The target was a DUF7683 domain-containing protein from Chitinophagaceae, possibly a single domain of it.

Target sequence: MGSKNLLDKLERVERTINIYRLSDDELIDEVNIDSISFESLTKIVPPPAEDPLLYDGYRLNAEQLKELNSQVDNKIDLRFDLFYYILVCGGVYNW

Starting minibinder: QPPVWMLMRTALLLQALKAAADDPSLSPEVRRRARSMADYIEREFEEARRTGRRLEIEYRPEQ

Computed backbone of the complex, before any changes:
Amino acid sequence: MGSKNLLDKLERVERTINIYRLSDDELIDEVNIDSISFESLTKIVPPPAEDPLLYDGYRLNAEQLKELNSQVDNKIDLRFDLFYYILVCGGVYNW
Amino acid sequence: QPPVWMLMRTALLLQALKAAADDPSLSPEVRRRARSMADYIEREFEEARRTGRRLEIEYRPEQ
């Protein structure tokens, strides 16, 4: 790294719902949800004070997932007996 | 060089570790551990840049 603050190199974020298998924690799929505005996302997943931009990972409950599902075209298969779901934020950095 | 993809939580952690490593109000042991962890993440970042793969320092809430 040449910069004192890596975040100064941040070009954009990409938000996904990552789907993991309960039995072995294998990542099964990543569903992009950037079509949902950040404002709408924060109503579904209220940010904690220490992470106002939802940069951390958040395990989603059934109510949150059903609401997110109502707002995306590519519906997420909800099988809580098999999978768990995490809201994930990736950063794309220009060096 | 193409852009590098890194989890935002990892980028925030790296920034905090570098700040802690240079914070004279923290003990020498805490500063040393923060530097060691920051160095590890930076090495992983450079490897990801070299190989073109995404840097995902795994996070799992619980098994």
């Amino acid at each position: 790294m040449g910069s004192k603050n890596l975040l100064d190199k941040l070009e954009r974020v990409e938000r996904t719902i990552n789907i993991y298998r309960l039995s072995d924690d294998e990542l099964i799929d990543e569903v992009n949800i950037d079509s949902i505005s950040f404002e709408s996302l924060t109503k579904i997943v209220p940010p904690p004070a220490e992470d106002p931009l939802l940069y951390d990972g958040y395990r989603l409950n059934a109510e949150q997932l059903k609401e997110l599902n109502s707002q995306v075209d590519n519906k997420i298969d909800l099988r809580f007996d098999l999978f768990y779901y995490i809201l994930v934020c990736g950063g794309v950095y220009n060096w | 060089q193409p852009p590098v993809w890194m989890l935002m939580r990892t980028a925030l952690l790296l920034q905090a570790l570098k700040a802690a490593a240079d914070d004279p109000s923290l003990s020498p042991e805490v500063r040393r551990r923060a530097r060691s962890m920051a160095d590890y993440i930076e090495r992983e970042f450079e490897e990801a840049r070299r190989t073109g793969r995404r840097l995902e320092i795994e996070y799992r809430p619980e098994q």

Nothing here was measured in an experiment: all structures and binding effects are computational predictions.

The first candidate swapped R to K at position 60, and the predicted call was no difference. In a loop near the binder's C terminus, R60 had rested against the target's D25 and formed a salt bridge with it. Lysine kept the positive charge but found no lasting partner. That the loss cost nothing suggested this salt bridge contributed little. The starting design remained the running best.

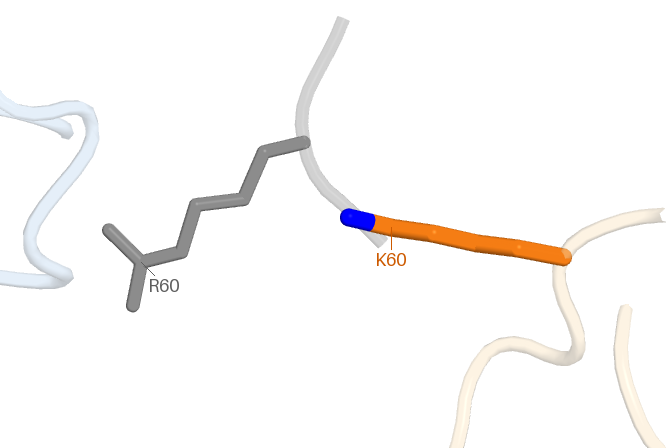
R to K at position 60, with the old binder laid onto the new pose and no target residue near enough to draw; close-ups show the old side chain in gray, the new one in orange and target residues in blue. The close-ups each come from a single predicted structure, whose polar contacts are dashed; the text follows the consensus of the predictions, so the two can differ.

For M to L at position 8, predicted affinity was compromised. M8, in the binder's first helix, had lain against the target's L10, V13, Y55, C89, G90 and G91, and its backbone was hydrogen bonded to that of C89. With leucine, the binder could not be placed on the target with confidence. Both side chains are hydrophobic, but leucine is branched and shorter, so it may have lacked the flexibility to fit this site. The swap was dropped.

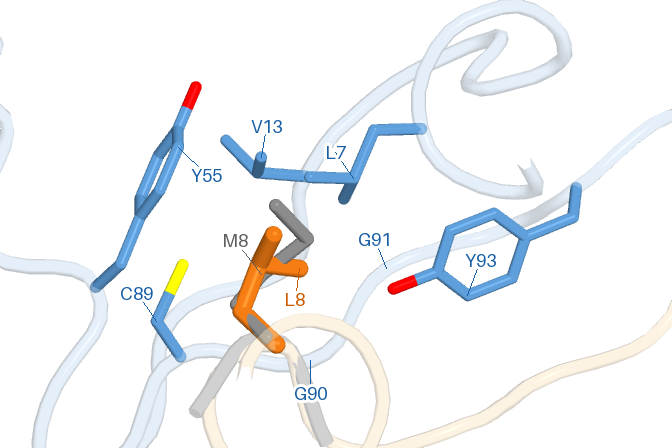
M to L at position 8, among the target's L7, V13, Y55, C89, G90, G91 and Y93.

Next came M to Q at position 8, and the computed verdict was an improved binder. Glutamine kept the backbone bond to the target's C89 and the contacts with L10, Y55 and C89. It gave up methionine's contacts with V13, G90 and G91, and added a hydrogen bond to Y93. Glutamine is unbranched along its stem, like methionine, but ends in a polar amide, and the new bond plausibly outweighed the lost packing. This candidate became the running best.

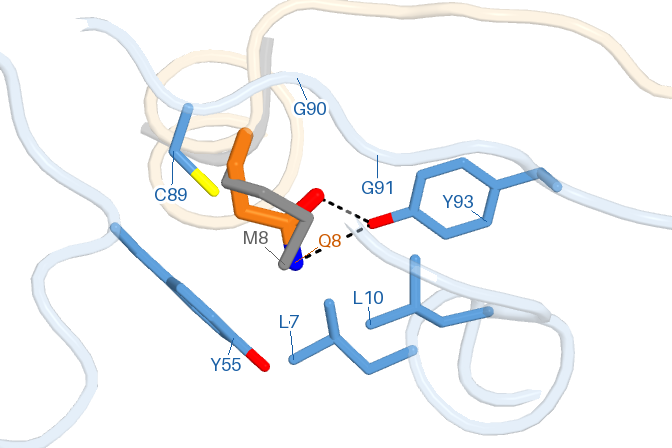
M to Q at position 8, with the target's L7, L10, Y55, C89, G90, G91 and Y93.

A candidate combining L to V at position 12 with K to L at position 18 was predicted to bind more strongly than the running best. Both positions lie in the first helix. L12 had touched the target's L7 and Y55, whereas the smaller valine touched only Y55. K18 had grazed the target's K4, and leucine instead settled against S3. Elsewhere, the binder's Q8 gained packing against the target's Y93, and contact with the target's L6 passed from the binder's M6 to its L14. A closer seating of the helix or the removal of a positive charge near K4 could have helped, but neither swap was tested alone. Both were carried forward.

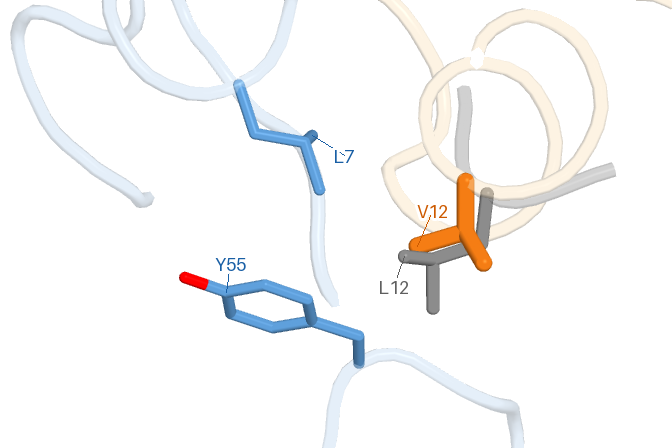
L to V at position 12, beside the target's L7 and Y55.

Swapping A to W at position 11 together with E to N at position 42 was expected to leave the binder far less able to bind. In the first helix, tryptophan lay against the target's Y93, as alanine had. In the second, E42 had no stable contact at this stage, and asparagine only brushed the target's L6. The binder shifted on the target: its Q8 lost packing against Y93, its R49 traded a hydrogen bond to the backbone of W95 for simple contact with that residue, and its F45 met L6. A bulky indole in alanine's place could explain the displacement, although the paired swaps could not be separated. Neither was kept.

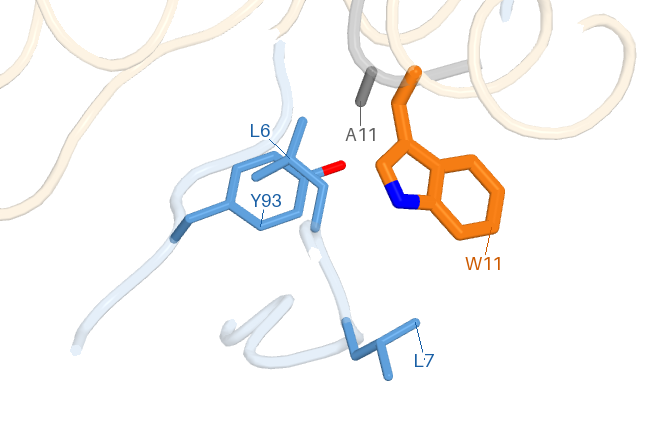
A to W at position 11, with the target's L6, L7 and Y93.

V to E at position 30 improved predicted affinity for the target. Neither valine nor glutamate at this position in the second helix made lasting contact with the target, so the contacts did not explain the gain. Glutamate generally suits a helix better than valine does and might have steadied the binder's own fold, but that was conjecture. The swap joined the running best.

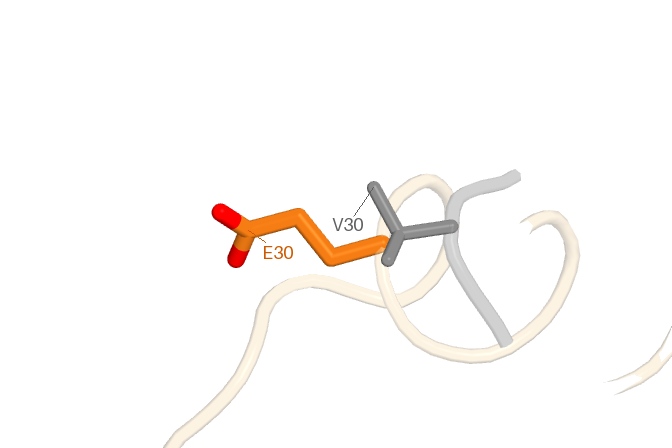
V to E at position 30, with no target residue close enough to be drawn.

For Q to L at position 8, the predicted call was far worse. The binder's Q8 had been nestled against the target's Y55, C89 and Y93, with hydrogen bonds to Y93 and the backbone of C89. Leucine again left the complex without a reliable arrangement. It cannot hydrogen bond through its side chain, and its earlier failure against methionine suggested that its shape was also a problem. Glutamine stayed.

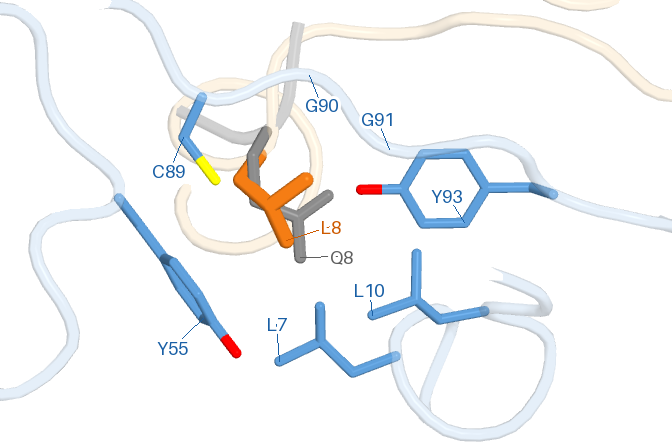
Q to L at position 8, among the target's L7, L10, Y55, C89, G90, G91 and Y93.

With P to F at position 2, computed affinity was severely compromised. P2, in the binder's N-terminal loop, had only skimmed the target's N94, yet the phenylalanine candidate had no dependable position on the target. So faint a contact could not account for the loss. Proline's rigidity may have helped to set up the strand that follows, or the aromatic ring may have been hard to accommodate. The swap was discarded.

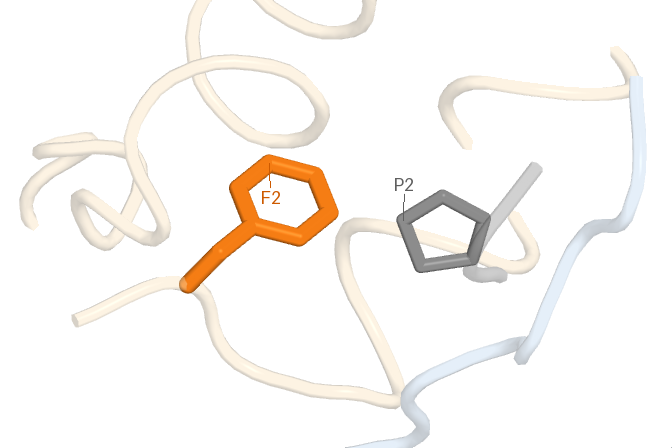
P to F at position 2, with the variant laid onto the earlier design's pose and no target residue near enough to draw.

The predicted verdict on Q to M at position 1 was an equivalent binder. Glutamine at the tip of the chain had made only glancing contact with the target's N94, while methionine formed a backbone hydrogen bond to it. Chain ends tend to be mobile, which may be why the added bond brought no clear benefit. The running best was unchanged.

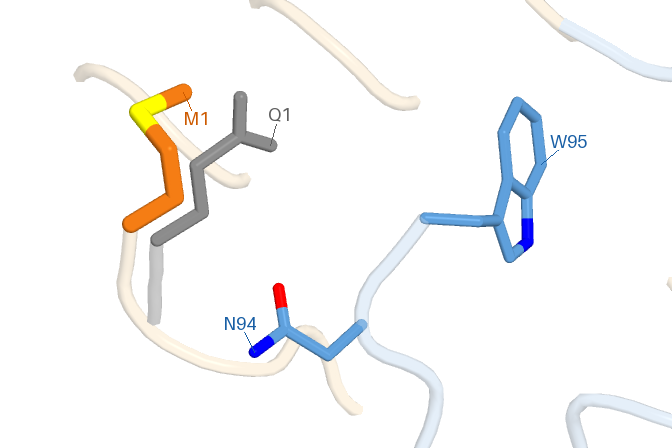
Q to M at position 1, near the target's N94 and W95.

The candidate with M to H at position 6 was modelled as binding much less strongly than the running best. M6 belonged to the binder's short strand, pairing through its backbone with the target's G91 while its side chain leaned on Y93. No trustworthy complex emerged with histidine. Histidine has the same backbone groups, so the likelier cause was a rigid, polar ring replacing a pliable hydrophobic chain against the tyrosine. Methionine was retained.

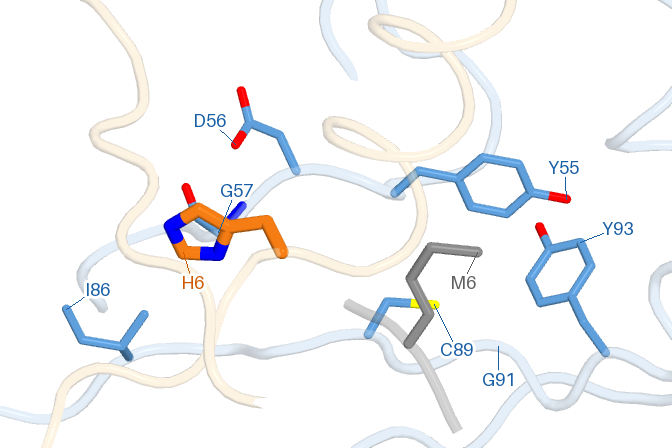
M to H at position 6, with the variant laid onto the earlier design's pose and the target's Y55, D56, G57, I86, C89, G91 and Y93 drawn.

Q to D at position 8 was predicted to leave the binder far less able to engage the target. Where glutamine had fitted against the target's Y55, C89 and Y93, aspartate gave no credible binding arrangement. Polarity alone was evidently not enough. Aspartate may have been too short to reproduce the hydrogen bond to Y93, and it would have put a negative charge into largely hydrophobic surroundings. It was not carried forward.

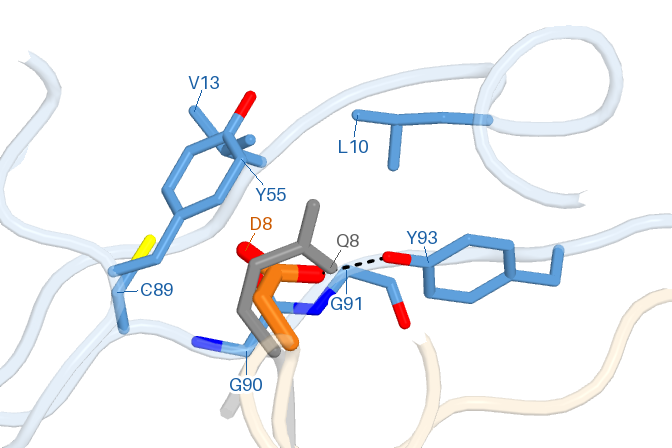
Q to D at position 8, with the target's L10, V13, Y55, C89, G90, G91 and Y93.

W to F at position 5 greatly weakened predicted affinity. From the binder's strand, W5 had covered the target's G90 and hydrogen bonded to E14. With phenylalanine, the binder's placement became uncertain. Glycine leaves a flat patch that a broad ring can lie on, and tryptophan adds an indole NH that can donate to a carboxylate. Phenylalanine is smaller and lacks that donor, and either shortcoming could have mattered. Tryptophan stayed.

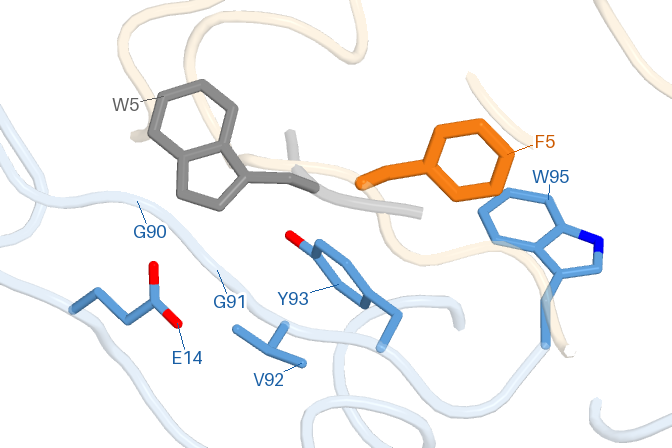
W to F at position 5, with the target's E14, G90, G91, V92, Y93 and W95.

For P to A at position 2 combined with R to E at position 54, the computed call was far worse. Alanine brushed the target's N94 much as proline had. R54, in a loop after the second helix, had formed a salt bridge with the target's E30, and glutamate there held no contact. The binder's Q8 gained contacts with the target's V13 and G91, which did not compensate. Reversing a charge beside E30 was a plausible cause, but replacing P2 had already proved costly once, so the blame could not be assigned. Both swaps were dropped.

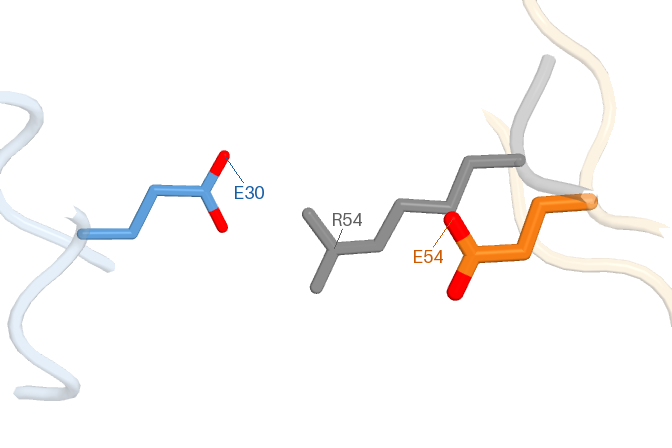
R to E at position 54, with the target's E30.

For Q to M at position 8, a return to the starting residue, predicted affinity was badly compromised. Methionine kept the backbone bond to the target's C89 and spread across L10, V13, Y55, C89, G90, G91 and Y93, but it could not make glutamine's hydrogen bond to Y93. The binder's M6 regained the target's L6, while its V12 lost Y55 and its L14 lost W95. Broader packing at one position thus seemed to be worth less than a well-placed polar bond and the fit of the rest of the helix. Glutamine was kept.

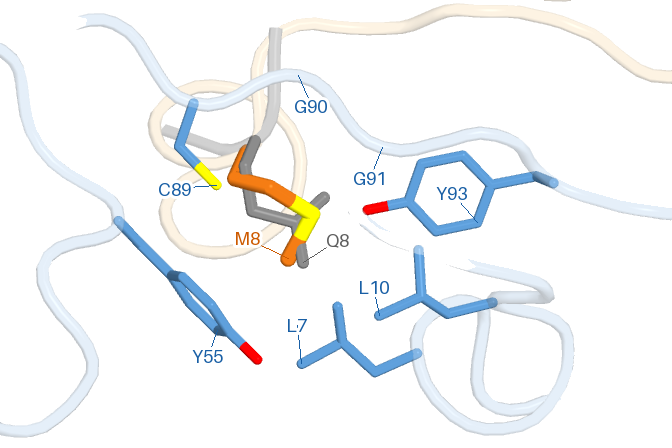
Q to M at position 8, among the target's L7, L10, Y55, C89, G90, G91 and Y93.

L to I at position 14 was judged an equivalent binder in the predictions. From the first helix, L14 had touched the target's L6 and W95. Isoleucine kept only L6, but the binder's L18 picked up W95 and its M6 also reached the target's L6. Neighbouring hydrophobic side chains appeared to make up for the change in shape. With no clear gain, the running best kept leucine.

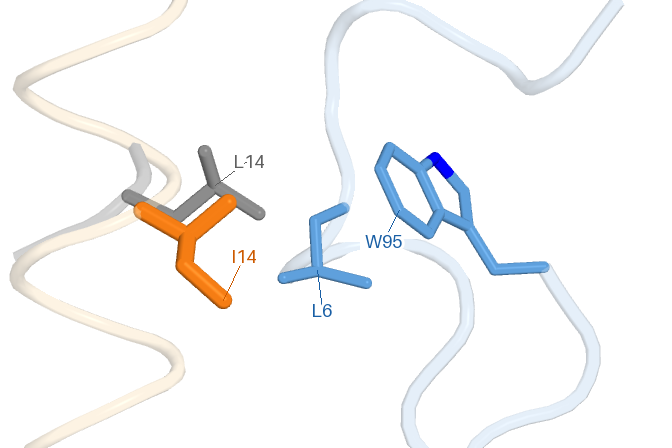
L to I at position 14, beside the target's L6 and W95.

With V to P at position 4, the candidate was predicted to bind far less strongly than the running best. V4, in the binder's strand, had been hydrogen bonded backbone to backbone with the target's Y93. Such a bond survived with proline, but the binder moved: its M6 and Q8 lost their packing against Y93, and its L14 lost W95. Proline lacks a backbone NH and restricts the chain's angles, so it probably distorted the strand that positioned those residues. The swap was rejected.

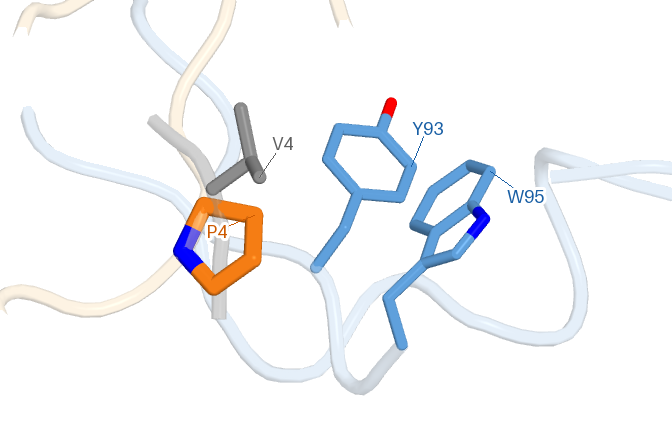
V to P at position 4, with the target's Y93 and W95.

Q to Y at position 15 was expected to leave the binder less able to bind. From the first helix, Q15 had rested on the target's L7 and hydrogen bonded to the backbone of L6 and L7. Tyrosine lay against K4 and L7 but lost that bonding. An amide is well suited to satisfying exposed backbone groups, and the added aromatic surface apparently did not replace it. Glutamine remained.

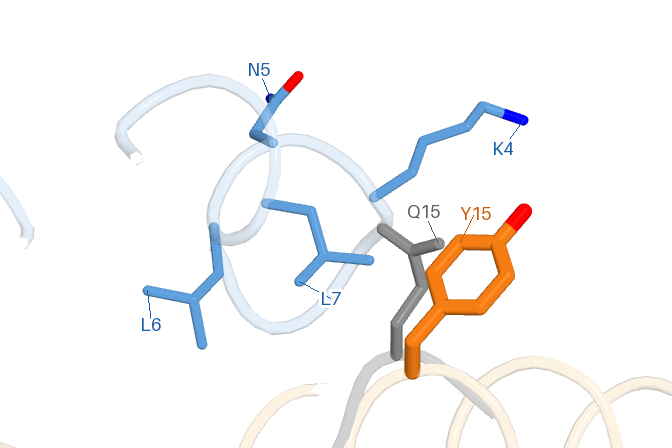
Q to Y at position 15, with the target's K4, N5, L6 and L7.

A to E at position 11 sharply weakened computed affinity. Alanine's methyl group had sat against the target's Y93, and glutamate yielded no convincing complex. A longer, charged side chain probably had neither room nor a partner there. Together with the earlier candidate that carried tryptophan, this single swap suggested that the position needed a small residue. Alanine was kept.

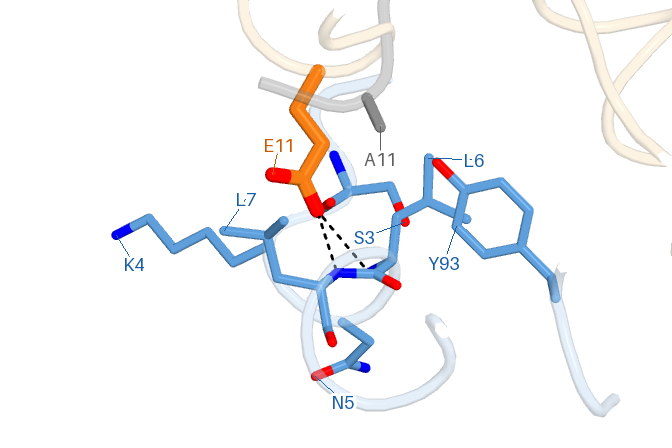
A to E at position 11, with the target's S3, K4, N5, L6, L7 and Y93.

For V to I at position 4, the predicted call was far worse. Isoleucine preserved the backbone bond to the target's Y93 and added contact with W95. However, the binder's Q8 and F45 lost their packing against Y93, and its L14 lost W95. The extra carbon may have nudged these target side chains away from their other partners. As with proline, keeping the backbone bond was not enough when the surrounding fit changed. Valine stayed.

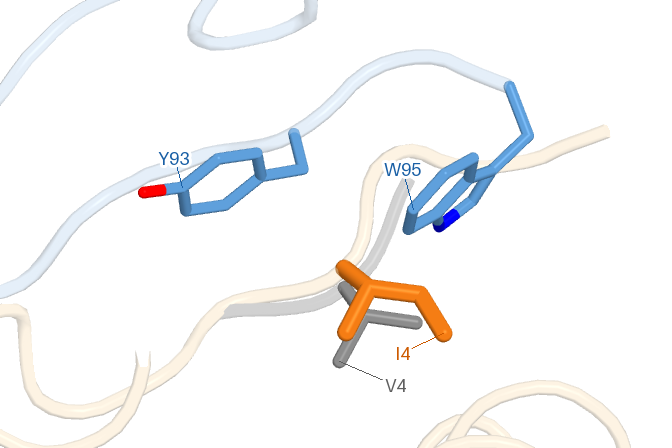
V to I at position 4, with the target's Y93 and W95.

The best design overall carried M to Q at position 8, L to V at position 12, K to L at position 18 and V to E at position 30. It was predicted to bind far better than the starting design, and its interface was modelled with confidence.

Final sequence: QPPVWMLQRTAVLLQALLAAADDPSLSPEERRRARSMADYIEREFEEARRTGRRLEIEYRPEQ

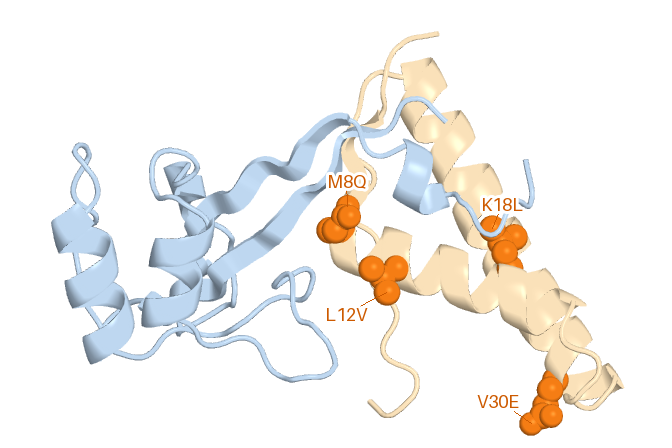
The whole final complex, with the target in pale blue, the binder in pale orange and the side chains that differ from the start as orange spheres.

The predictions favored a binder that paired its backbone with the target's strand from C89 to Y93 and fitted closely around Y93 and W95. On the binder's strand, they favored valine at position 4, tryptophan at 5 to cover the target's G90 and bond to E14, and flexible, hydrophobic methionine at 6. In the first helix, position 8 did best with glutamine, whose slim stem and neutral amide let it both pack and hydrogen bond to Y93. Position 11 favored small alanine, 14 accepted leucine or isoleucine, and 15 favored glutamine for the target's backbone at L6 and L7. Valine at 12 and leucine at 18 were supported only as a pair, and glutamate at 30 helped without a visible contact.

The modelled interface also used the binder's P3 against the target's V92, R9 against Y55 and D56, E42, F45 and R49 around W95, and R54 against E30, though none of these was tested alone. Positions 1 and 60 tolerated the swaps tried. The predictions argued against leucine, aspartate or methionine at position 8, a large or charged residue at 11, replacing P2, and even conservative swaps in the strand. They repeatedly favored preserving side-chain hydrogen bonds and the fit around Y93 over adding contact at a single position.